The target was a bacterial YdhG-like domain-containing protein. Its binding site lay across several helices and the loops beside them, and offered a mixture of hydrophobic, polar and charged side chains to the binder, a nanobody (VHH) of 113 residues.

Target sequence: MNANPDSVVEQVFTSYPVGIREPLLELRALIIEVAAATEGVGPLTETLKWGQPSYLTEQSKSGTTVRIDQFDEGHVAVLVNCQTTLIETARIAFPDLTYSKSRAIVLPTSDELPRDELGLFIAMALTYKLRK

Starting nanobody: DVQLQASGGGSVQAGGSLRLSCVASQNISSFEFLGWYRQVPGSQRERVALIVGDRAEYAGSVEGRFTISRDNAKNSIYLQMNNLKPEDSAVYYCRAIAPRSYWGQGTQVTVSS

The predicted pose of the binder on its target:
């Protein structure tokens, strides 16, 4: 995956408030790291879906799309398709995290990201279709 | 319905090793989440080691000493426990989520000083 400073995705990151941008960049880095370290995932495609930075397993077709965005003034989110079982499973495995409906993990910008839990969740999402 | 059968517990002196096994009645490749938990009497079950695909995460107290692994061909999940300490004494439970949560019956680990 290539980062292009003039790309449409990079412009979206620049448009976030500073307190939102930094944790979103950390989430982006974690998604890339997990993809590289997880067998069967291969290279990700970074694009926009609904104006949100989005990470697709287009080449391998191993998983479902992971999106990240601002949730509100003090929160960011990791989002997945609401028709998957991913959030249902995450609620059971990680009951102390905050969720929205069946589509998002919601993360306060005031705290360090829970990287262990998020890494496992991202791995679940990026390999979702390999378990079908 | 999924059955999980845990084994491999026992008594060992501090510094020793044990390998726990958990055999599932169904194909574990379809489970979204697998892990090992432990419980000391009077306390809540605590996470020890979790695995999704080949990605593993560990509780800080066991990191570097314990290794979780899976063997899909044998429908088994393992916990290799090295350099055991008396604080590791507990009943160890395997867990699988798909998306319903299933627990093994537990296996006792006792580490003497």
């Amino acid at each position: 995956m290539n980062a292009n400073p003039d790309s449409v995705v990079e412009q979206v990151f620049t448009s976030y408030p500073v307190g939102i941008r930094e944790p979103l960049l950390e989430l982006r880095a974690l998604i890339i790291e997990v993809a590289a370290a997880t067998e069967g995932v291969g290279p990700l495609t970074e694009t926009l879906k609904w104006g949100q930075p989005s990470y697709l397993t287009e080449q391998s077709k191993s998983g479902t799309t992971v999106r990240i965005d601002q949730f509100d003034e003090g929160h960011v989110a990791v989002l997945v398709n609401c028709q998957t079982t991913l959030i249902e499973t995450a609620r059971i495995a990680f009951p102390d995290l905050t969720y929205s409906k069946s589509r998002a993990i919601v993360l306060p910008t005031s705290d360090e990201l829970p990287r262990d839990e998020l890494g496992l969740f991202i791995a679940m999402a990026l390999t979702y279709k390999l378990r079908k | 319905d999924v059955q999980l059968q845990a084994s491999g517990g026992g008594s060992v002196q501090a510094g020793g090793s044990l390998r726990l096994s958990c055999v599932a009645s169904q194909n574990i490749s379809s489970f979204e989440f697998l892990g090992w938990y432990r419980q000391v009497p009077g306390s809540q079950r605590e996470r020890v080691a979790l695995i999704v695909g080949d990605r593993a995460e560990y509780a800080g107290s066991v990191e570097g000493r314990f290794t979780i692994s899976r063997d899909n061909a044998k429908n088994s999940i393992y916990l290799q426990m090295n350099n055991l300490k008396p604080e590791d004494s507990a009943v160890y439970y395997c867990r699988a989520i798909a998306p319903r949560s299933y627990w093994g019956q537990g296996t006792q680990v006792t580490v003497s000083s």

Every structure and verdict here came from a prediction of the interface, and none rests on experiment. Residues are numbered sequentially along each chain, without an antibody numbering scheme.

In the starting model, the nanobody's CDR1 placed E32 against target T85, T89 and R131, and F33 against target A93 and F94. In CDR2, L50, V52, R55 and E57 gathered around target L120, while in CDR3, I97 and P99 rested on the target stretch from T85 to A93. Framework residue R47 formed a salt bridge with target E117. Each design was built on the running best and compared with it, beginning with this sequence.

The first design combined D54P/R95Y/I97N and was predicted to be severely damaging. Beforehand, binder D54 in CDR2 had sat near the like charge of target E39. In CDR3, R95 had only grazed target I92 and A93, whereas I97 had nestled against both and against T89. The variant could not be placed reliably on the target, so its contacts were unknown. A polar asparagine may have suited that largely nonpolar patch poorly, or proline may have distorted CDR2, but no single substitution could be blamed. The starting sequence remained the running best.

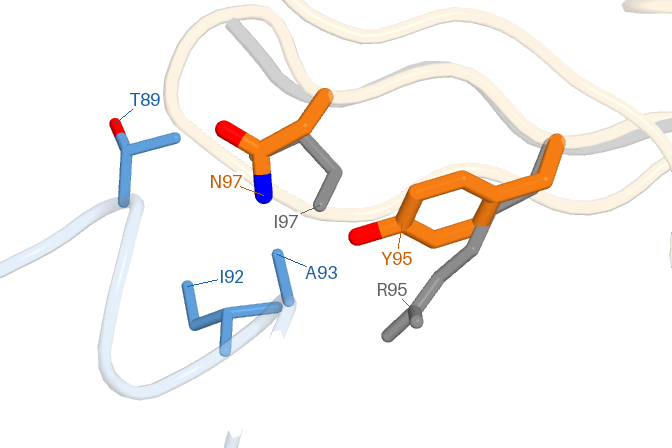
I97N and R95Y are laid onto the earlier design's pose, with old side chains in gray, new ones in orange and target T89, I92 and A93 in blue. These views use one predicted model apiece and draw its polar contacts as dashes; only those that persist from model to model count as bonds in the text.

E32D, in CDR1, was predicted to be highly advantageous. The glutamate had hydrogen-bonded to target T85 and T89 and leaned on R131. Aspartate, shorter by a methylene group, gave up the bond to T85 but kept the one to T89, touched M124 and formed a salt bridge with R131. Next door, binder F33 gained contact with target T89, L120 and M124, although binder I97 lost touch with T89. The shorter acid probably presented its charge to the arginine more effectively and let the neighbouring ring settle in. This design became the running best.

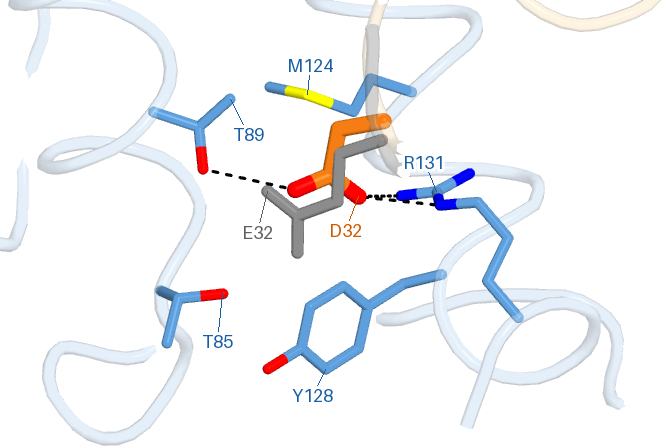
E32D is shown with target T85, T89, M124, Y128 and R131.

The prediction for R95P, at the base of CDR3, was that it would be very damaging. The arginine had merely brushed target I92, and proline made no lasting contact. Larger changes appeared elsewhere: binder D32 lost target M124, and binder F33 lost target F94 and L120. New hydrogen bonds, from binder D32 to target T85 and from binder Y37 to the backbone of target A93, did not make up for this. Proline restricts the backbone and lacks an amide hydrogen, so it may have disturbed the support for the binding loops. R95 was kept.

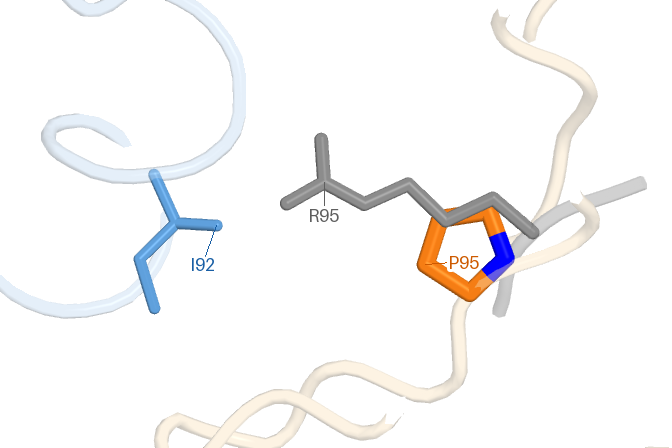
R95P is shown beside target I92.

S30I was predicted to be tolerated, leaving the design about where it stood. Serine and isoleucine at this CDR1 position both made only glancing contact with target R131. Extra hydrophobic bulk generally helps when there is a surface to bury it against, and this position seemed to offer little. The substitution was not carried forward.

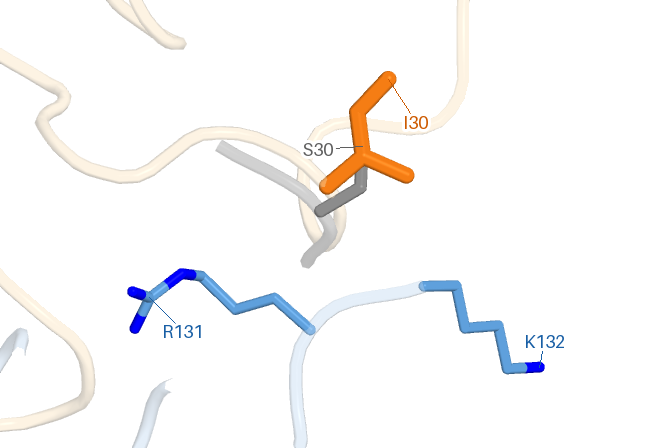
S30I appears with target R131 and K132.

In CDR3, P99G came out as damaging in the prediction. The proline ring had lain against target T85, E88 and T89, and glycine replaced that packing with a backbone hydrogen bond to T89. Glycine has no side chain to fill the space and makes a loop more flexible, which together plausibly cost more than the new bond returned. The running best kept P99.

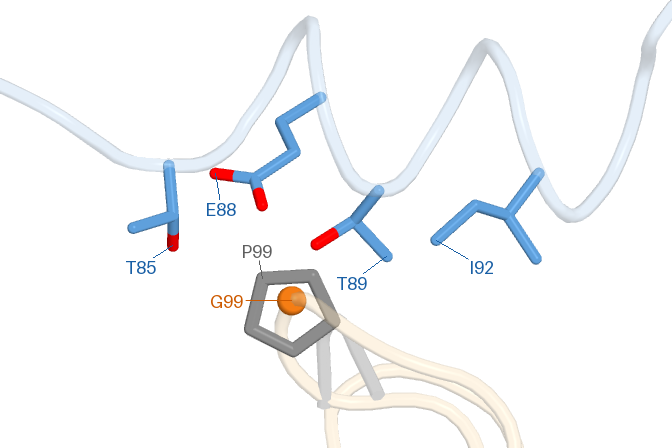
P99G is shown against target T85, E88, T89 and I92.

D32N was predicted to be severely damaging. Binder D32 had hydrogen-bonded to target T89, touched M124 and paired with R131, while the asparagine variant yielded no trustworthy pose. Asparagine is nearly the same size as aspartate and can still form hydrogen bonds, but it is neutral. Loss of the salt bridge, with nothing to replace it, was therefore the likeliest explanation. D32 stayed.

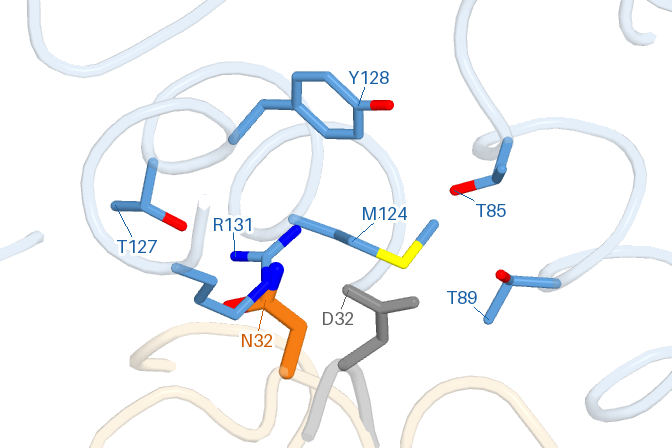
D32N is laid onto the earlier design's pose among target T85, T89, M124, T127, Y128 and R131.

The next design carried E57M in CDR2, a substitution predicted to be advantageous. The glutamate had rested on target D116 and L120, which put its negative charge close to that of D116. Methionine preserved those contacts and also reached target F94 and E117. It probably helped both by removing the repulsion and by laying a flexible, nonpolar chain against the target's phenylalanine and leucine. The running best now carried E32D/E57M.

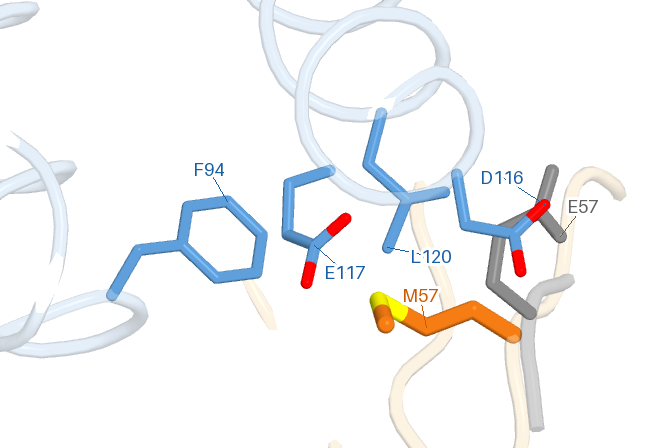
E57M is shown with target F94, D116, E117 and L120.

A98K, in CDR3, was predicted to be neutral. The alanine had no persistent contact with the target, and the much longer lysine only skimmed target R131. The added charge apparently stayed too peripheral to matter, and the running best was unchanged.

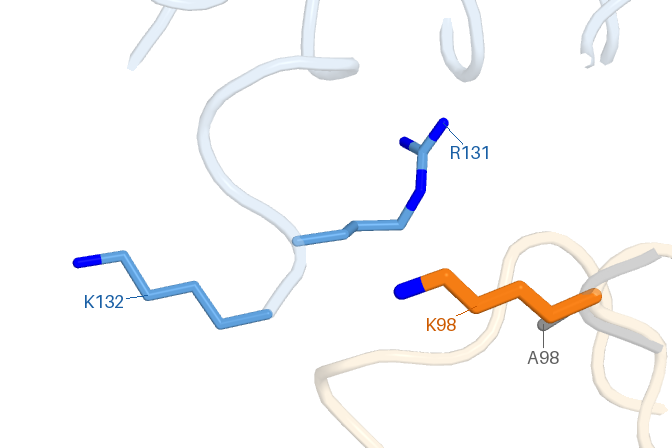
A98K appears with target R131 and K132.

Taken together, F31Q/R55W/M57T were predicted to be highly damaging. At binder position 31, glutamine grazed target R131 just as phenylalanine had. Tryptophan at 55 kept the arginine's contacts with target G119 and L120 and spread onto E33, V34, A37 and A123, while binder D54 gained a hydrogen bond to the backbone of target E39. However, threonine at 57 no longer reached target F94 or E117, and binder F33 lost target L120. These losses may have outweighed the gains, although the substitutions could not be judged separately. The broader footprint at position 55 did not rescue the design, and it was dropped.

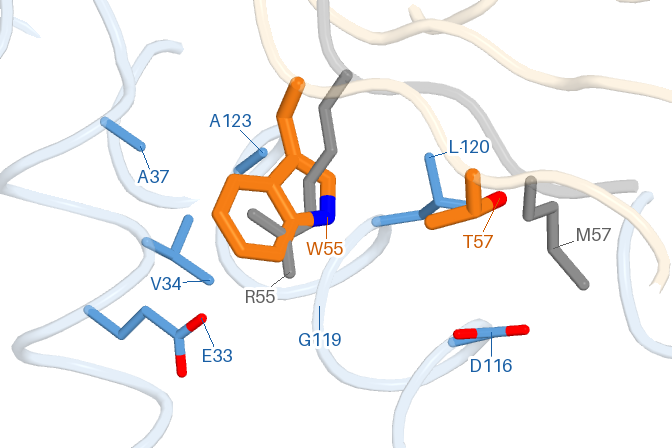
R55W and M57T are shown with target E33, V34, A37, D116, G119, L120 and A123.

Another combination, D32L/R55Y/M57L, was predicted to be damaging. Leucine at 32 lay against target T89, M124, Y128 and R131, but could form neither the aspartate's hydrogen bond nor its salt bridge. Tyrosine at 55 added target V34, A37 and A123, while leucine at 57 lost target F94 and E117. Elsewhere, binder S29 and D54 gained hydrogen bonds to the backbone of target K132 and E39, respectively. Binder F33 lost target T89 and L120, and binder R47 lost a hydrogen bond that it had by then formed with the backbone of target A93.

This design suffered less than D32N, perhaps because new packing and hydrogen bonds partly compensated for the missing charge. None of its substitutions was retained.

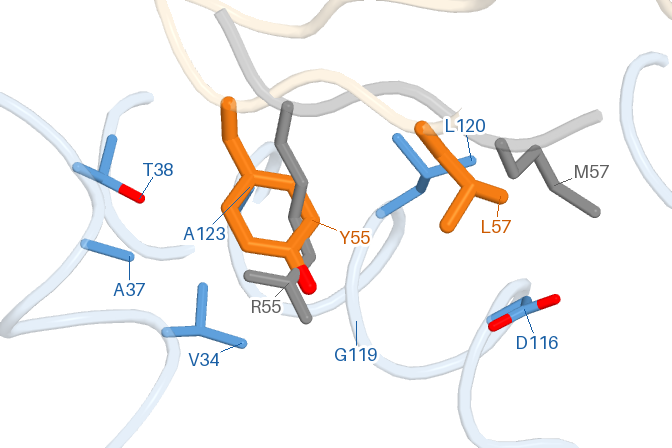
R55Y and M57L are shown with target V34, A37, T38, D116, G119, L120 and A123.

With S29A, the prediction was of a tolerated change that made no real difference. Both residues sat at the fringe of the interface, in faint contact with target R131, so the serine hydroxyl in CDR1 seemed to contribute little. The running best kept S29.

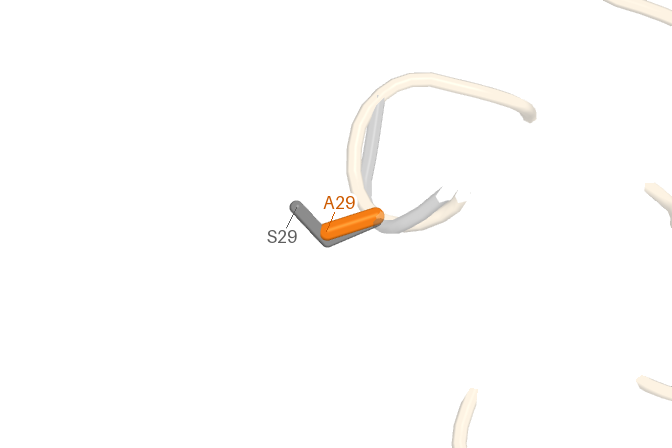
S29A is shown with no target residue close enough to be drawn.

D54N, in CDR2, was also predicted to be tolerated, without a clear gain. The aspartate had been near the negative charge of target E39, and asparagine removed that pairing and hydrogen-bonded to the backbone of target A37. Both changes looked favourable, so the contacts did not explain the flat result. The running best stayed as it was.

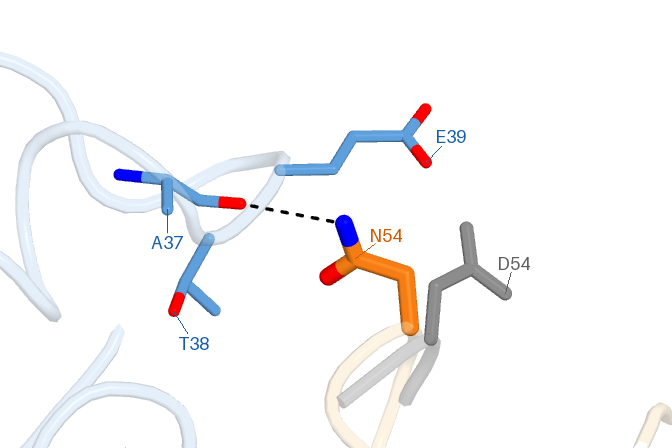
D54N is shown beside target A37, T38 and E39.

F33R was predicted to be severely damaging. The phenylalanine had occupied the middle of the site, touching target T89, A93, F94, L120 and M124. With arginine there, no dependable binding pose emerged. Burying a charged group among mostly nonpolar side chains is costly, and this probably compounded the loss of the ring. F33 was kept.

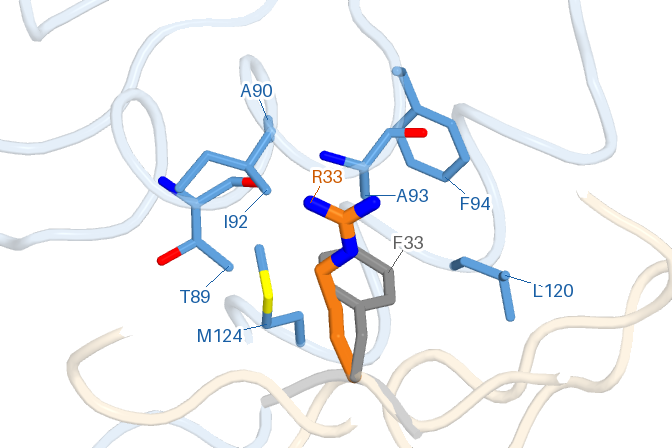
F33R is laid onto the earlier design's pose among target T89, A90, I92, A93, F94, L120 and M124.

The design with G53V/D54N/I97Y was predicted to be advantageous. Binder G53 had made no stable contact, whereas valine reached target T38 and T127. Asparagine at 54 again removed the like charge near target E39, this time resting on that residue and hydrogen-bonding to the backbone of both A37 and E39. Tyrosine at 97 touched target T89 and I92, where isoleucine had touched I92 and A93.

The rest of the interface shifted too. Binder F33 gained target I92 but lost F94 and L120, binder D32 lost target M124, and binder E63 came near the like charge of target D116. Since D54N alone had been neutral, the gain presumably required V53, Y97 or some interplay among the substitutions. All three entered the running best.

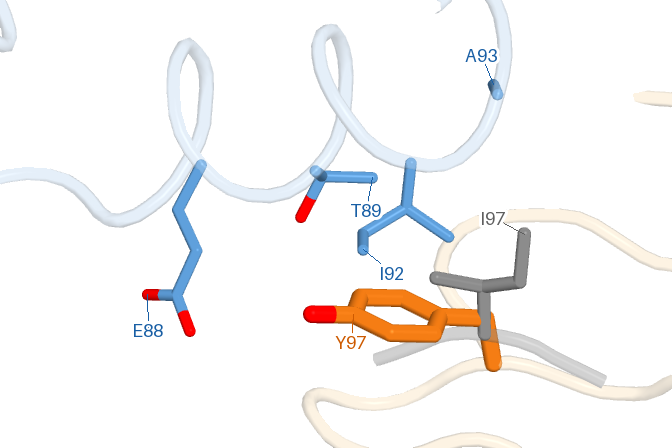
I97Y is shown with target E88, T89, I92 and A93.

On that background, F33N was predicted to be very damaging. The ring had been lying against target T89, I92 and A93, while the small, polar asparagine scarcely reached T89 and M124. Binder D32 lost its packing against target T89, and binder N54 lost its bond to the backbone of target E39. Binder F31 and D32 made new contacts with target R131, binder P99 met target T85, and binder E63 was no longer close to target D116, but these changes did not compensate. Together with F33R, the result suggested that this position needed a large nonpolar side chain. The substitution was discarded.

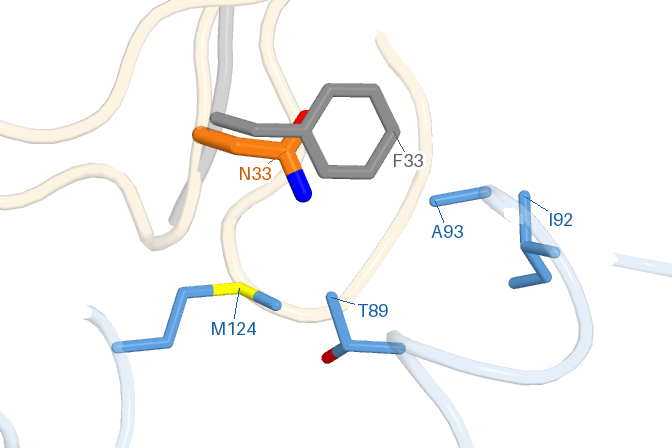
F33N is shown with target T89, I92, A93 and M124.

The best design overall carried E32D/G53V/D54N/E57M/I97Y. It was predicted to be far better than the starting nanobody, and its interface was modelled with confidence.

Final nanobody: DVQLQASGGGSVQAGGSLRLSCVASQNISSFDFLGWYRQVPGSQRERVALIVVNRAMYAGSVEGRFTISRDNAKNSIYLQMNNLKPEDSAVYYCRAYAPRSYWGQGTQVTVSS

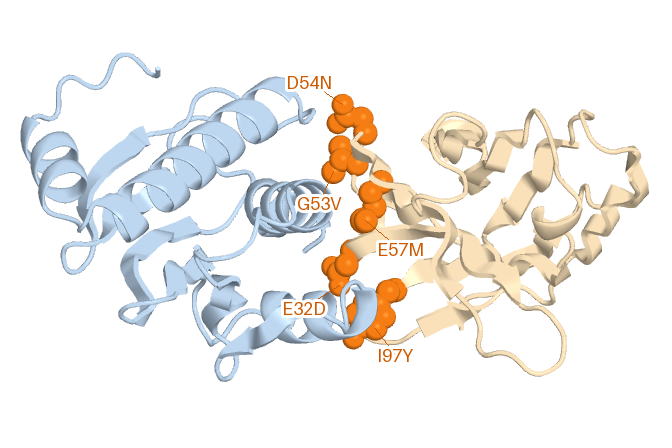
The whole final complex is shown with the target in pale blue, the binder in pale orange and the side chains that differ from the start as orange spheres.

Against this target, the predictions favoured a binder anchored by CDR1, with a short acid at position 32 to pair with target R131 and hydrogen-bond to T89, and a hydrophobic ring at 33 over target T89, I92 and A93. In CDR2, they favoured a long, uncharged methionine at 57, beside target F94, L120 and the acidic D116 and E117. Binder L50 and V52 also covered target L120 but were never varied, and R55, which ended in a salt bridge with target E33, was changed only in combinations. Valine at 53, asparagine at 54 and tyrosine at 97 were favoured as a set, and proline was preferred to glycine at 99.

Substitutions at binder positions 29, 30 and 98, on the rim, made little predicted difference. What the predictions argued against was neutralising position 32, putting a charged or small polar residue at 33, leaving an acid at 57 next to target D116, and introducing proline at 95, where even a residue with little target contact appeared to support the interface.